Annotated walk-through of a nanobody designed against a BLUF domain-containing protein

The target was a BLUF domain-containing protein; BLUF domains are best known as flavin-binding sensors of blue light. The binder was a nanobody, a single antibody domain that reaches its target mainly through three loops, CDR1, CDR2 and CDR3. Every structure and every binding outcome here was computed, and none was measured in the laboratory. Residues are numbered sequentially along each chain as shown.

Target sequence: MSLFRIVYVSDAVGDAGVGLLPLIDIIGASDRNNRRDHVTGVLMRHDGRFFQAIEGARVDLDRLLGRLRADRRHTNIRILADLVIDQRLFPGWAMAQMDASPGLERLLSEGLDHPSASASADRIVSEASRSLAAVS

Starting binder sequence: QVQLQESGGGLVQAGGSLRLSCKASGIDFDDYRMTWYRQAPGKERELVALIYNERIQITVDSVKGRFTISRDNVQNTVYLEMNNLKPEDTAVYYCNAYDFDTGEDYWGQGTQVTVSS

Structure prediction before any mutation:
Amino acid sequence: MSLFRIVYVSDAVGDAGVGLLPLIDIIGASDRNNRRDHVTGVLMRHDGRFFQAIEGARVDLDRLLGRLRADRRHTNIRILADLVIDQRLFPGWAMAQMDASPGLERLLSEGLDHPSASASADRIVSEASRSLAAVS
Amino acid sequence: QVQLQESGGGLVQAGGSLRLSCKASGIDFDDYRMTWYRQAPGKERELVALIYNERIQITVDSVKGRFTISRDNVQNTVYLEMNNLKPEDTAVYYCNAYDFDTGEDYWGQGTQVTVSS
Repeated sequence: MSLFRIVYVSDAVGDAGVGLLPLIDIIGASDRNNRRDHVTGVLMRHDGRFFQAIEGARVDLDRLLGRLRADRRHTNIRILADLVIDQRLFPGWAMAQMDASPGLERLLSEGLDHPSASASADRIVSEASRSLAAVS
Repeated sequence: QVQLQESGGGLVQAGGSLRLSCKASGIDFDDYRMTWYRQAPGKERELVALIYNERIQITVDSVKGRFTISRDNVQNTVYLEMNNLKPEDTAVYYCNAYDFDTGEDYWGQGTQVTVSS
């Protein structure tokens, strides 16, 4: 059974970009749905935008992406990576929440059309995985 | 079917402590954000603390270091430990459950906390 990782950036709508309760509610809903669907991942929020990596089987990720595109708390989803993977980077984390890294801040400031954007996204995801492993 | 019942309020001297309880029925805590709000006379209801799972426990700045939120999944109860109470903590304290799936809120009837100087 093949595993996949999708990495995307989106624009938060309204209070979802700054509010404490909206962020907790996004994390809670994602955690609940991802436990059900055997999806793992990480979420960061910075400057009114979300960066998310999600991992799982193709069918489950495609269904999740459909829900994400319909979710009114964000818009303008831009896929930075969609890869076949050998192993999850976020095992045991249905939805890890992390502060934005300096790498994410640079990615967002340089723009998602920049030639290095996909490589930057991969580094951000790898760094996040190492950070979560260090605290477990 | 969701029901929330607060208890543990009362009259206490400044500097004292209280433990509020919110007994919940009809919910699985992993599917809900549990929150304590409070409302003083003439003021808007305000957030005090929230808990979701064992990793996310947050208190607002005005009570940080004095109040602690926790939960017991076996007793299906959320707690608010309130230490070093001040007269400005006087309010009715409400328990709230937010369903991540439906977006519905459920509220208890509240419990009065009165802190005398």

The starting design was modelled against a helical stretch of the target, roughly L20 to R32, which offers greasy side chains (L20, L21, I24), small residues (G28, A29) and charged ones (D25, D31, R32). From CDR1, the binder's D31 formed a salt bridge with the target's R32, and its R33 formed one with the target's D25. From CDR2, L50 and I58 covered I24, I58 also touched L20, Y52 hydrogen-bonded to the target's D31, and R55 lay against W93. From CDR3, F100 rested on D25, G28 and A29, Y98 met D25, and D101 met R32. This design was the first incumbent, the one to beat.

The first variant carried F100->Y in CDR3. So, against the incumbent, it was predicted to bind more weakly. F100 had rested on D25, G28 and A29 of the target; the model placed Y100 without confidence, so its contacts could not be compared. The added hydroxyl may have sat poorly in a spot that suited a purely greasy ring. F100 stayed.

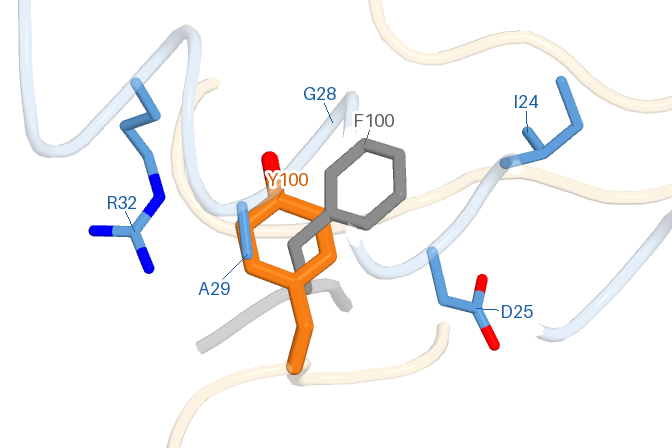
F100->Y near target residues I24, D25, G28, A29 and R32, with the old side chain in gray, the new one in orange and the target in blue. The close-ups each come from a single predicted structure, whose polar contacts are dashed; the discussion ignores those that don't recur across predictions.

The next variant carried R33->Y in CDR1. We'd expect its binding to be far weaker than the incumbent's. R33 had touched L21 and paired its positive charge with the target's D25. Tyrosine has no such charge, which probably cost the salt bridge, though the variant had no trustworthy pose to confirm it. R33 was kept.

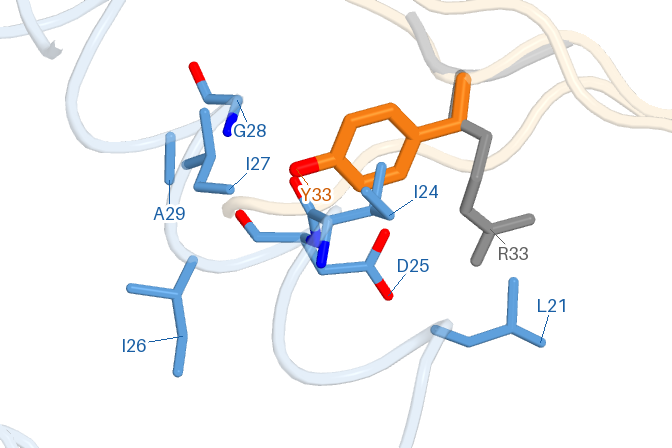
R33->Y, laid onto the earlier design's pose, near target residues L21, I24, D25, I26, I27, G28 and A29.

Three replacements came together next: D31->G and R33->F in CDR1, and D99->N in CDR3. Set against the incumbent, this variant was a far weaker predicted binder. The binder's D31 and R33 had supplied the salt bridges to R32 and D25, while D99 had only grazed R32. All three changes removed charge, a likely handicap on so charged a surface, but the pose was unreliable and the blame cannot be divided. None was carried forward.

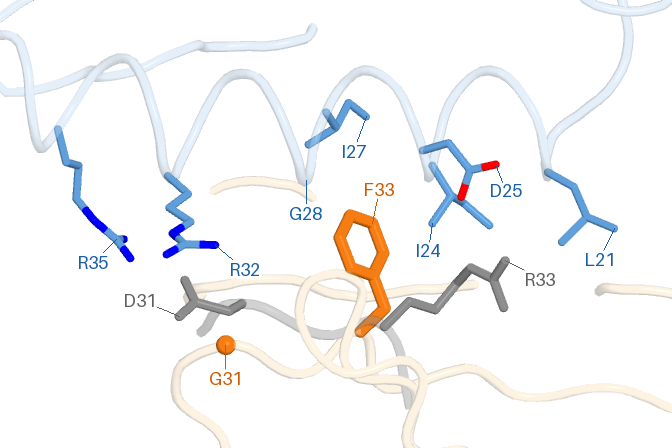
R33->F and D31->G near target residues L21, I24, D25, I27, G28, R32 and R35.

The binder was then altered by L50->Q in CDR2, and its predicted grip on the target was greatly loosened. L50 had been pressed against I24, a greasy residue. Glutamine is polar and probably made a poor partner there, although its own position could not be modelled with confidence. L50 remained.

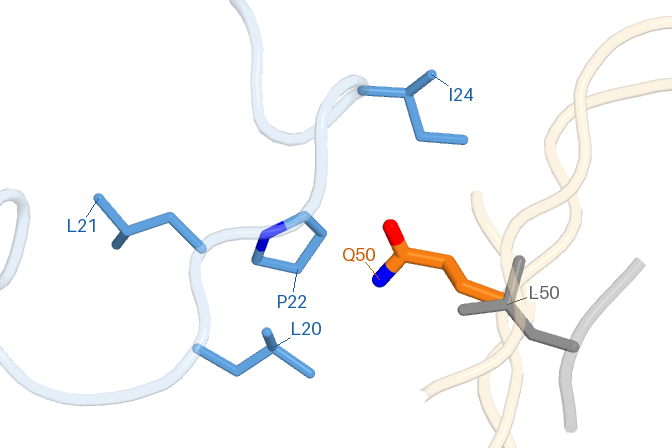
L50->Q near target residues L20, L21, P22 and I24.

L50->M in CDR2 was then paired with D101->E in CDR3. Predicted binding verdict: much worse. L50 had covered I24 and D101 had touched R32. Both replacements kept the general chemistry, greasy for greasy and acid for acid, so changed size or shape may have mattered; without a dependable pose, neither can be singled out. The incumbent was still the starting design.

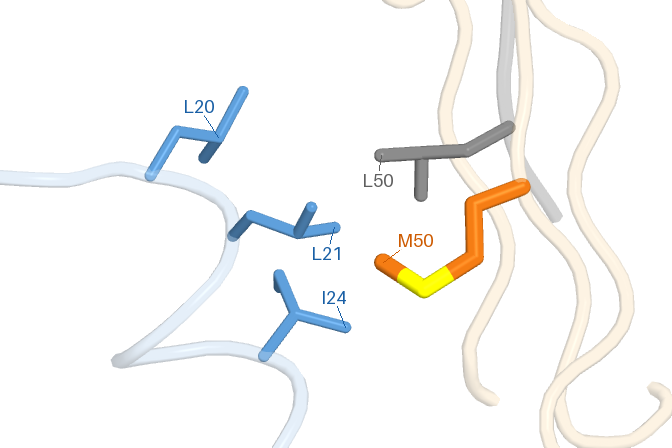
L50->M near target residues L20, L21 and I24.

The following variant combined I56->R in CDR2 with F100->Y in CDR3. So, versus the incumbent, it was predicted to bind far more tightly. I56 had made only marginal contact with I24 and I27, whereas R56 formed a salt bridge with the target's D31 and a hydrogen bond to the backbone of M95. Y100 kept the contacts F100 had made. Since F100->Y alone had been predicted to weaken binding, the gain seems to depend on R56, plausibly through its charge. Elsewhere, the binder's D30 gained a salt bridge with R35, while Y52 gave up its hydrogen bond to the target's D31 and moved onto I24. Both replacements were carried forward.

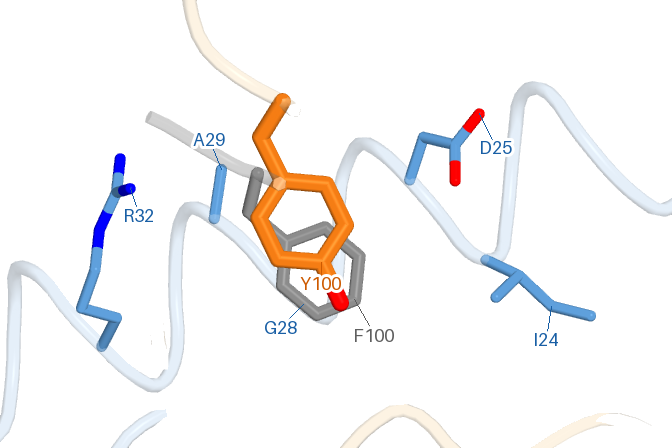
F100->Y near target residues I24, D25, G28, A29 and R32.

Next came E54->P in CDR2. For this variant, we'd expect binding to be stronger than the incumbent's. E54 had no steady contact, while P54 rested against the target's D31, as did its neighbor N53. Removing a negative charge close to an acidic residue may have relieved repulsion. P54 joined the incumbent.

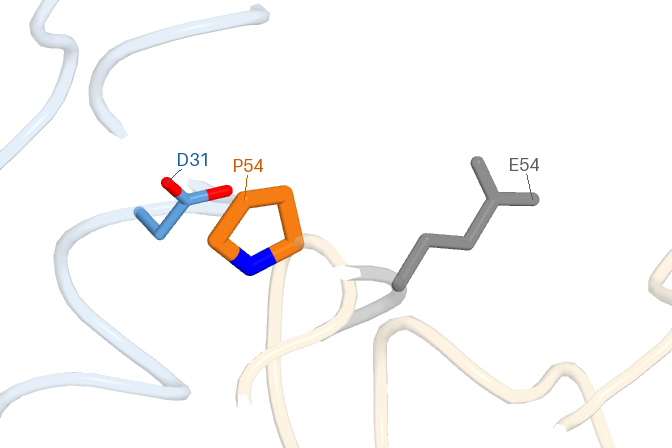
E54->P near target residue D31, with the old binder laid onto the new pose.

The next variant joined D30->K in CDR1 to L50->I in CDR2. Set against the incumbent, it was a weaker predicted binder. D30 had formed a salt bridge with R35 and touched R32; K30 only grazed R32, as expected when a positive charge faces other positive charges. I50 still covered I24, but N53 and P54 lost contacts nearby. The two effects were not separated, and both replacements were dropped.

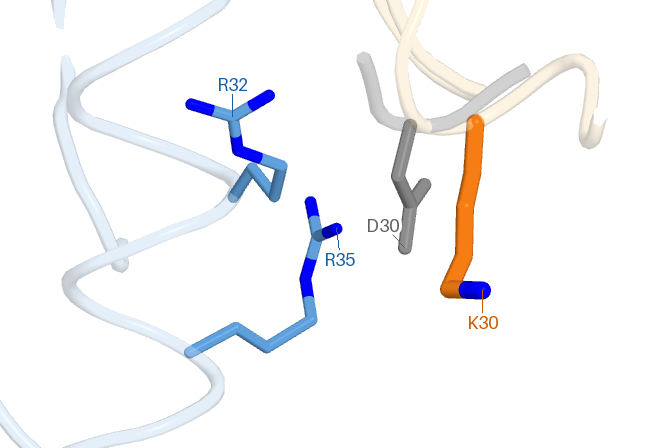
D30->K near target residues R32 and R35.

Three loops changed at once with D31->S in CDR1, L50->Y in CDR2 and Y100->F in CDR3. The binder's predicted grip on the target was greatly loosened. The incumbent's D31 had paired with R32, L50 had covered I24, and Y100 had rested on D25, G28 and A29. Serine cannot carry the charge that R32 had been paired with, a probable loss, but no reliable pose showed which replacement did the harm. All three were discarded.

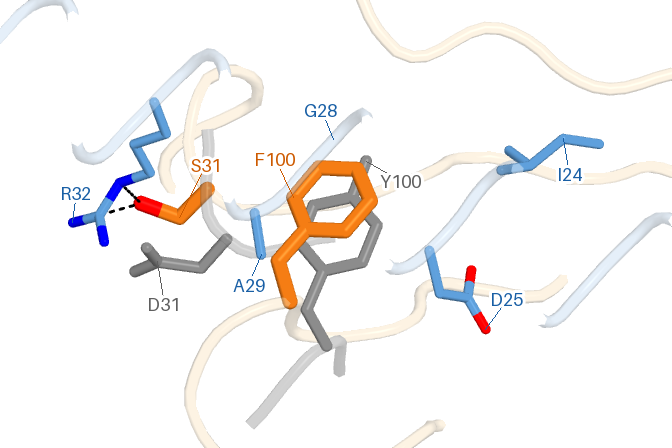
Y100->F and D31->S near target residues I24, D25, G28, A29 and R32.

D31->Q in CDR1 then came with P54->K in CDR2. Predicted binding verdict: much worse. The binder's D31 lost its salt bridge, leaving Q31 in slight contact with R32, and K54 no longer held the target's D31 as P54 had. N53 also lost its hydrogen bond to the backbone of G28. L47 regained contact with L21, evidently too little to compensate. Losing the charge pair is a likely factor, though not an isolated one. The incumbent stood.

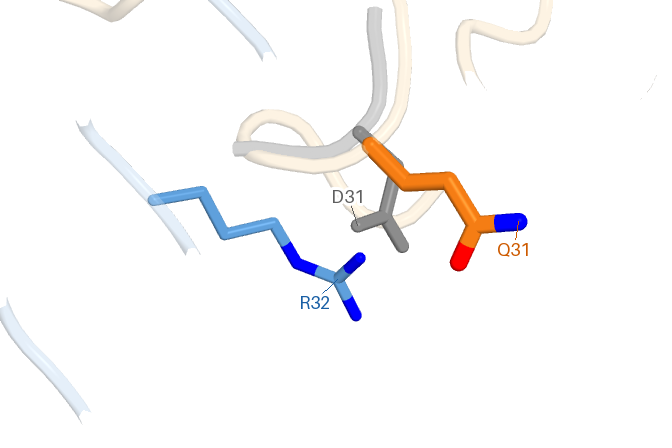
D31->Q near target residue R32.

Three CDR2 replacements followed: L50->V, N53->Y and I58->W. So, versus the incumbent, this variant was predicted to bind more tightly. V50 still covered I24, and W58 kept L20 while letting go of I24. N53 had touched G28 and the target's D31 and hydrogen-bonded to the backbone of G28; Y53 gave up that bond but spread over G28, D31, R32 and R35. Its larger aromatic ring probably helped it reach more of the surface. D30 lost its salt bridge with R35, so the gain had a price, and it belongs to the three replacements jointly. All were carried forward.

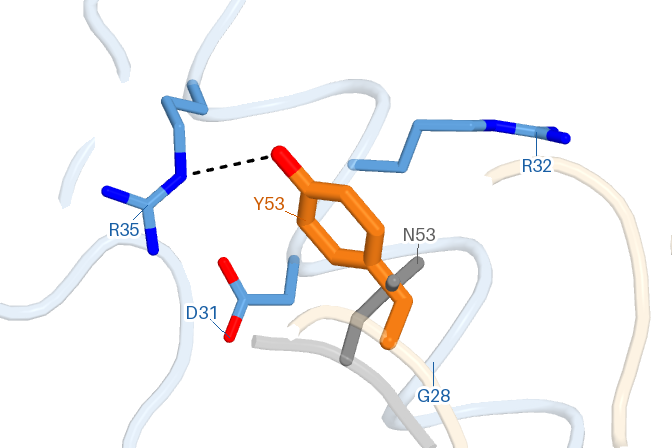
N53->Y near target residues G28, D31, R32 and R35.

The next variant had D31->E in CDR1, with Y98->H and Y100->L in CDR3. We'd expect its binding to be far weaker than the incumbent's. The binder's D31 had paired with R32, Y98 had met D25, and Y100 had covered D25, G28 and A29. Two aromatic tyrosines were lost together, which may have stripped away contact area, but the pose was too uncertain to apportion the damage. The incumbent was unchanged.

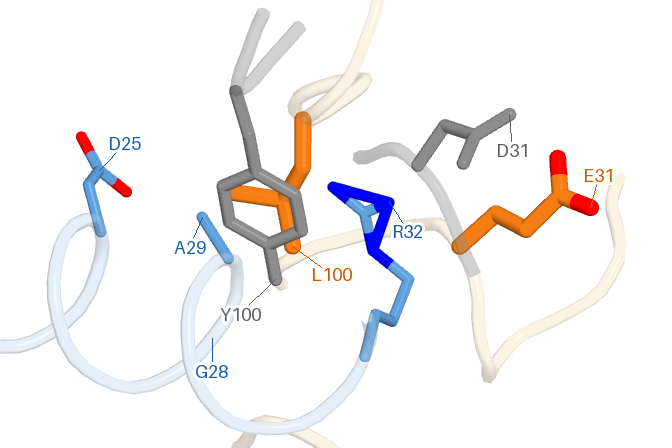
Y100->L and D31->E near target residues D25, G28, A29 and R32.

Y52->F in CDR2 was then tried alone. Set against the incumbent, this variant was a far weaker predicted binder. Yet F52 touched the same I24 and I27 as Y52 had. The only chemical difference is the lost hydroxyl, and the contacts do not explain why it should matter so much. Y52 stayed.

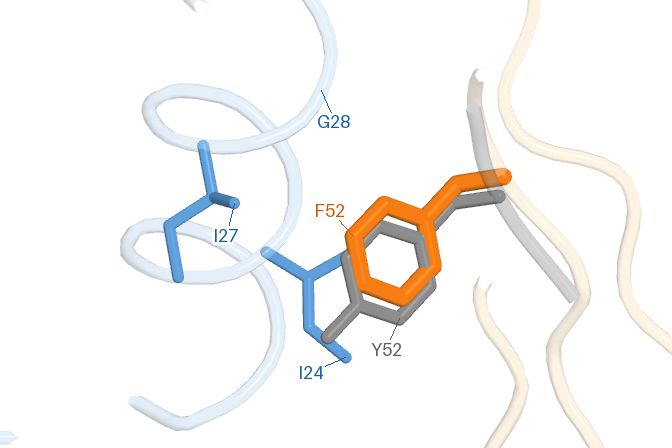
Y52->F near target residues I24, I27 and G28.

The same Y52->F was next combined with F29->I in CDR1. The binder's predicted grip was again greatly loosened. Position 29 made no steady contact before or after, and F52 even added G28. However, the binder's D31 lost its salt bridge with R32, and Y53 let go of G28 and the target's D31. That lost charge pair may have contributed. Neither replacement was kept.

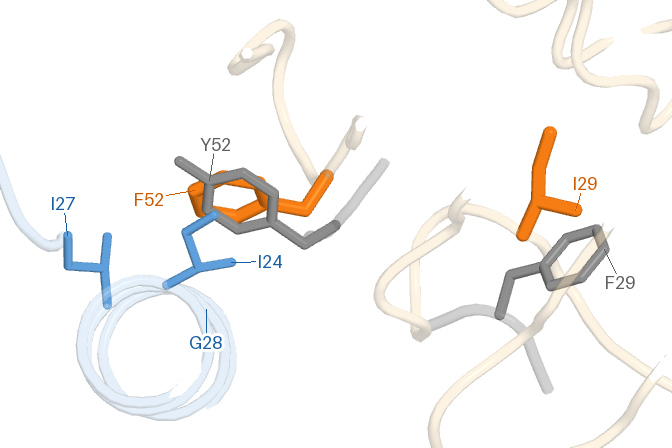
Y52->F and F29->I near target residues I24, I27 and G28.

R55->N in CDR2 was added to that pair, giving F29->I, Y52->F and R55->N. Predicted binding verdict: much worse than the incumbent. Positions 29 and 55 had no steady contact in either version. The salt bridge between the binder's D31 and R32 was again missing, a plausible part of the loss, and Y53 dropped G28 and R32. The incumbent held.

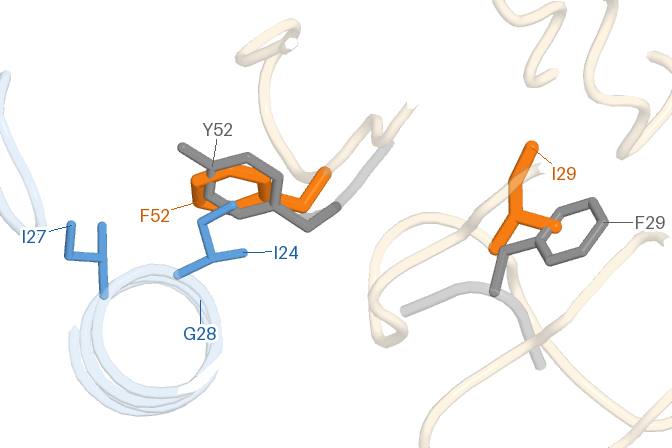
Y52->F and F29->I near target residues I24, I27 and G28.

Finally, D31->N in CDR1 was combined with Y52->F. So, versus the incumbent, this variant was predicted to bind far more weakly. N31 kept a hydrogen bond to R32 but, being uncharged, could not keep the salt bridge. F52 held I24 and I27 and added G28, and R33 gained contact with D25. Y52->F had already been harmful alone, so the share due to N31 is unclear. Neither was adopted.

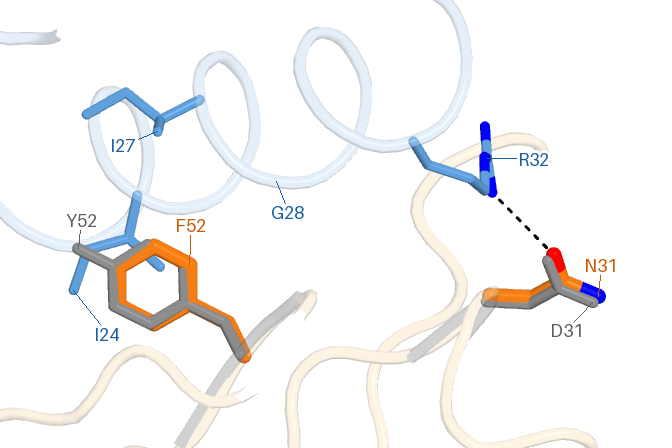
Y52->F and D31->N near target residues I24, I27, G28 and R32.

The overall best was therefore the variant that introduced V50, Y53 and W58, on top of the earlier R56, Y100 and P54. It was predicted to bind far more strongly than the starting design.

Final binder sequence: QVQLQESGGGLVQAGGSLRLSCKASGIDFDDYRMTWYRQAPGKERELVAVIYYPRRQWTVDSVKGRFTISRDNVQNTVYLEMNNLKPEDTAVYYCNAYDYDTGEDYWGQGTQVTVSS

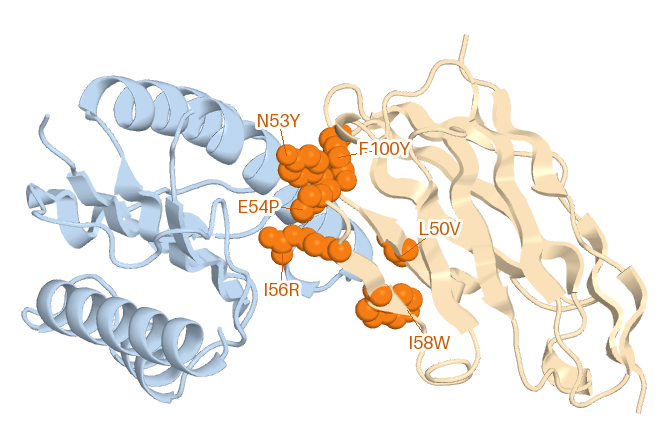
The whole final complex, with the target in pale blue, the binder in pale orange and the side chains that differ from the start as orange spheres.

What does this target want from a binder? The predictions favor matching its charges. R33 should stay an arginine facing D25, since tyrosine alone was predicted to be far worse. An aspartate at 31 suits R32; every variant that changed it fared far worse, even with glutamate, but always alongside other replacements. Arginine at 56 suits the target's D31, and its benefit was seen with Y100 present.

Position 50 wants a greasy side chain against I24. Glutamine alone was strongly disfavored, and valine appeared in an improved variant; methionine, isoleucine and tyrosine appeared only in losing combinations. Tyrosine at 52 is best left alone, for reasons the contacts do not reveal. Proline at 54 was favored over glutamate, although its contact with D31 was gone from the final design. Tyrosine at 53 and tryptophan at 58 look promising as broad aromatic surfaces, but they were only tested together with V50.

In CDR3, aromatic residues at 98 and 100 fit the contacts with D25, G28 and A29. At 100, the choice between phenylalanine and tyrosine seems to depend on the rest of the binder. D101 ended in a salt bridge with R32 and is worth keeping, though its one replacement was never isolated. Above all, avoid trading away charges that face an opposite charge, and avoid putting a polar side chain against I24.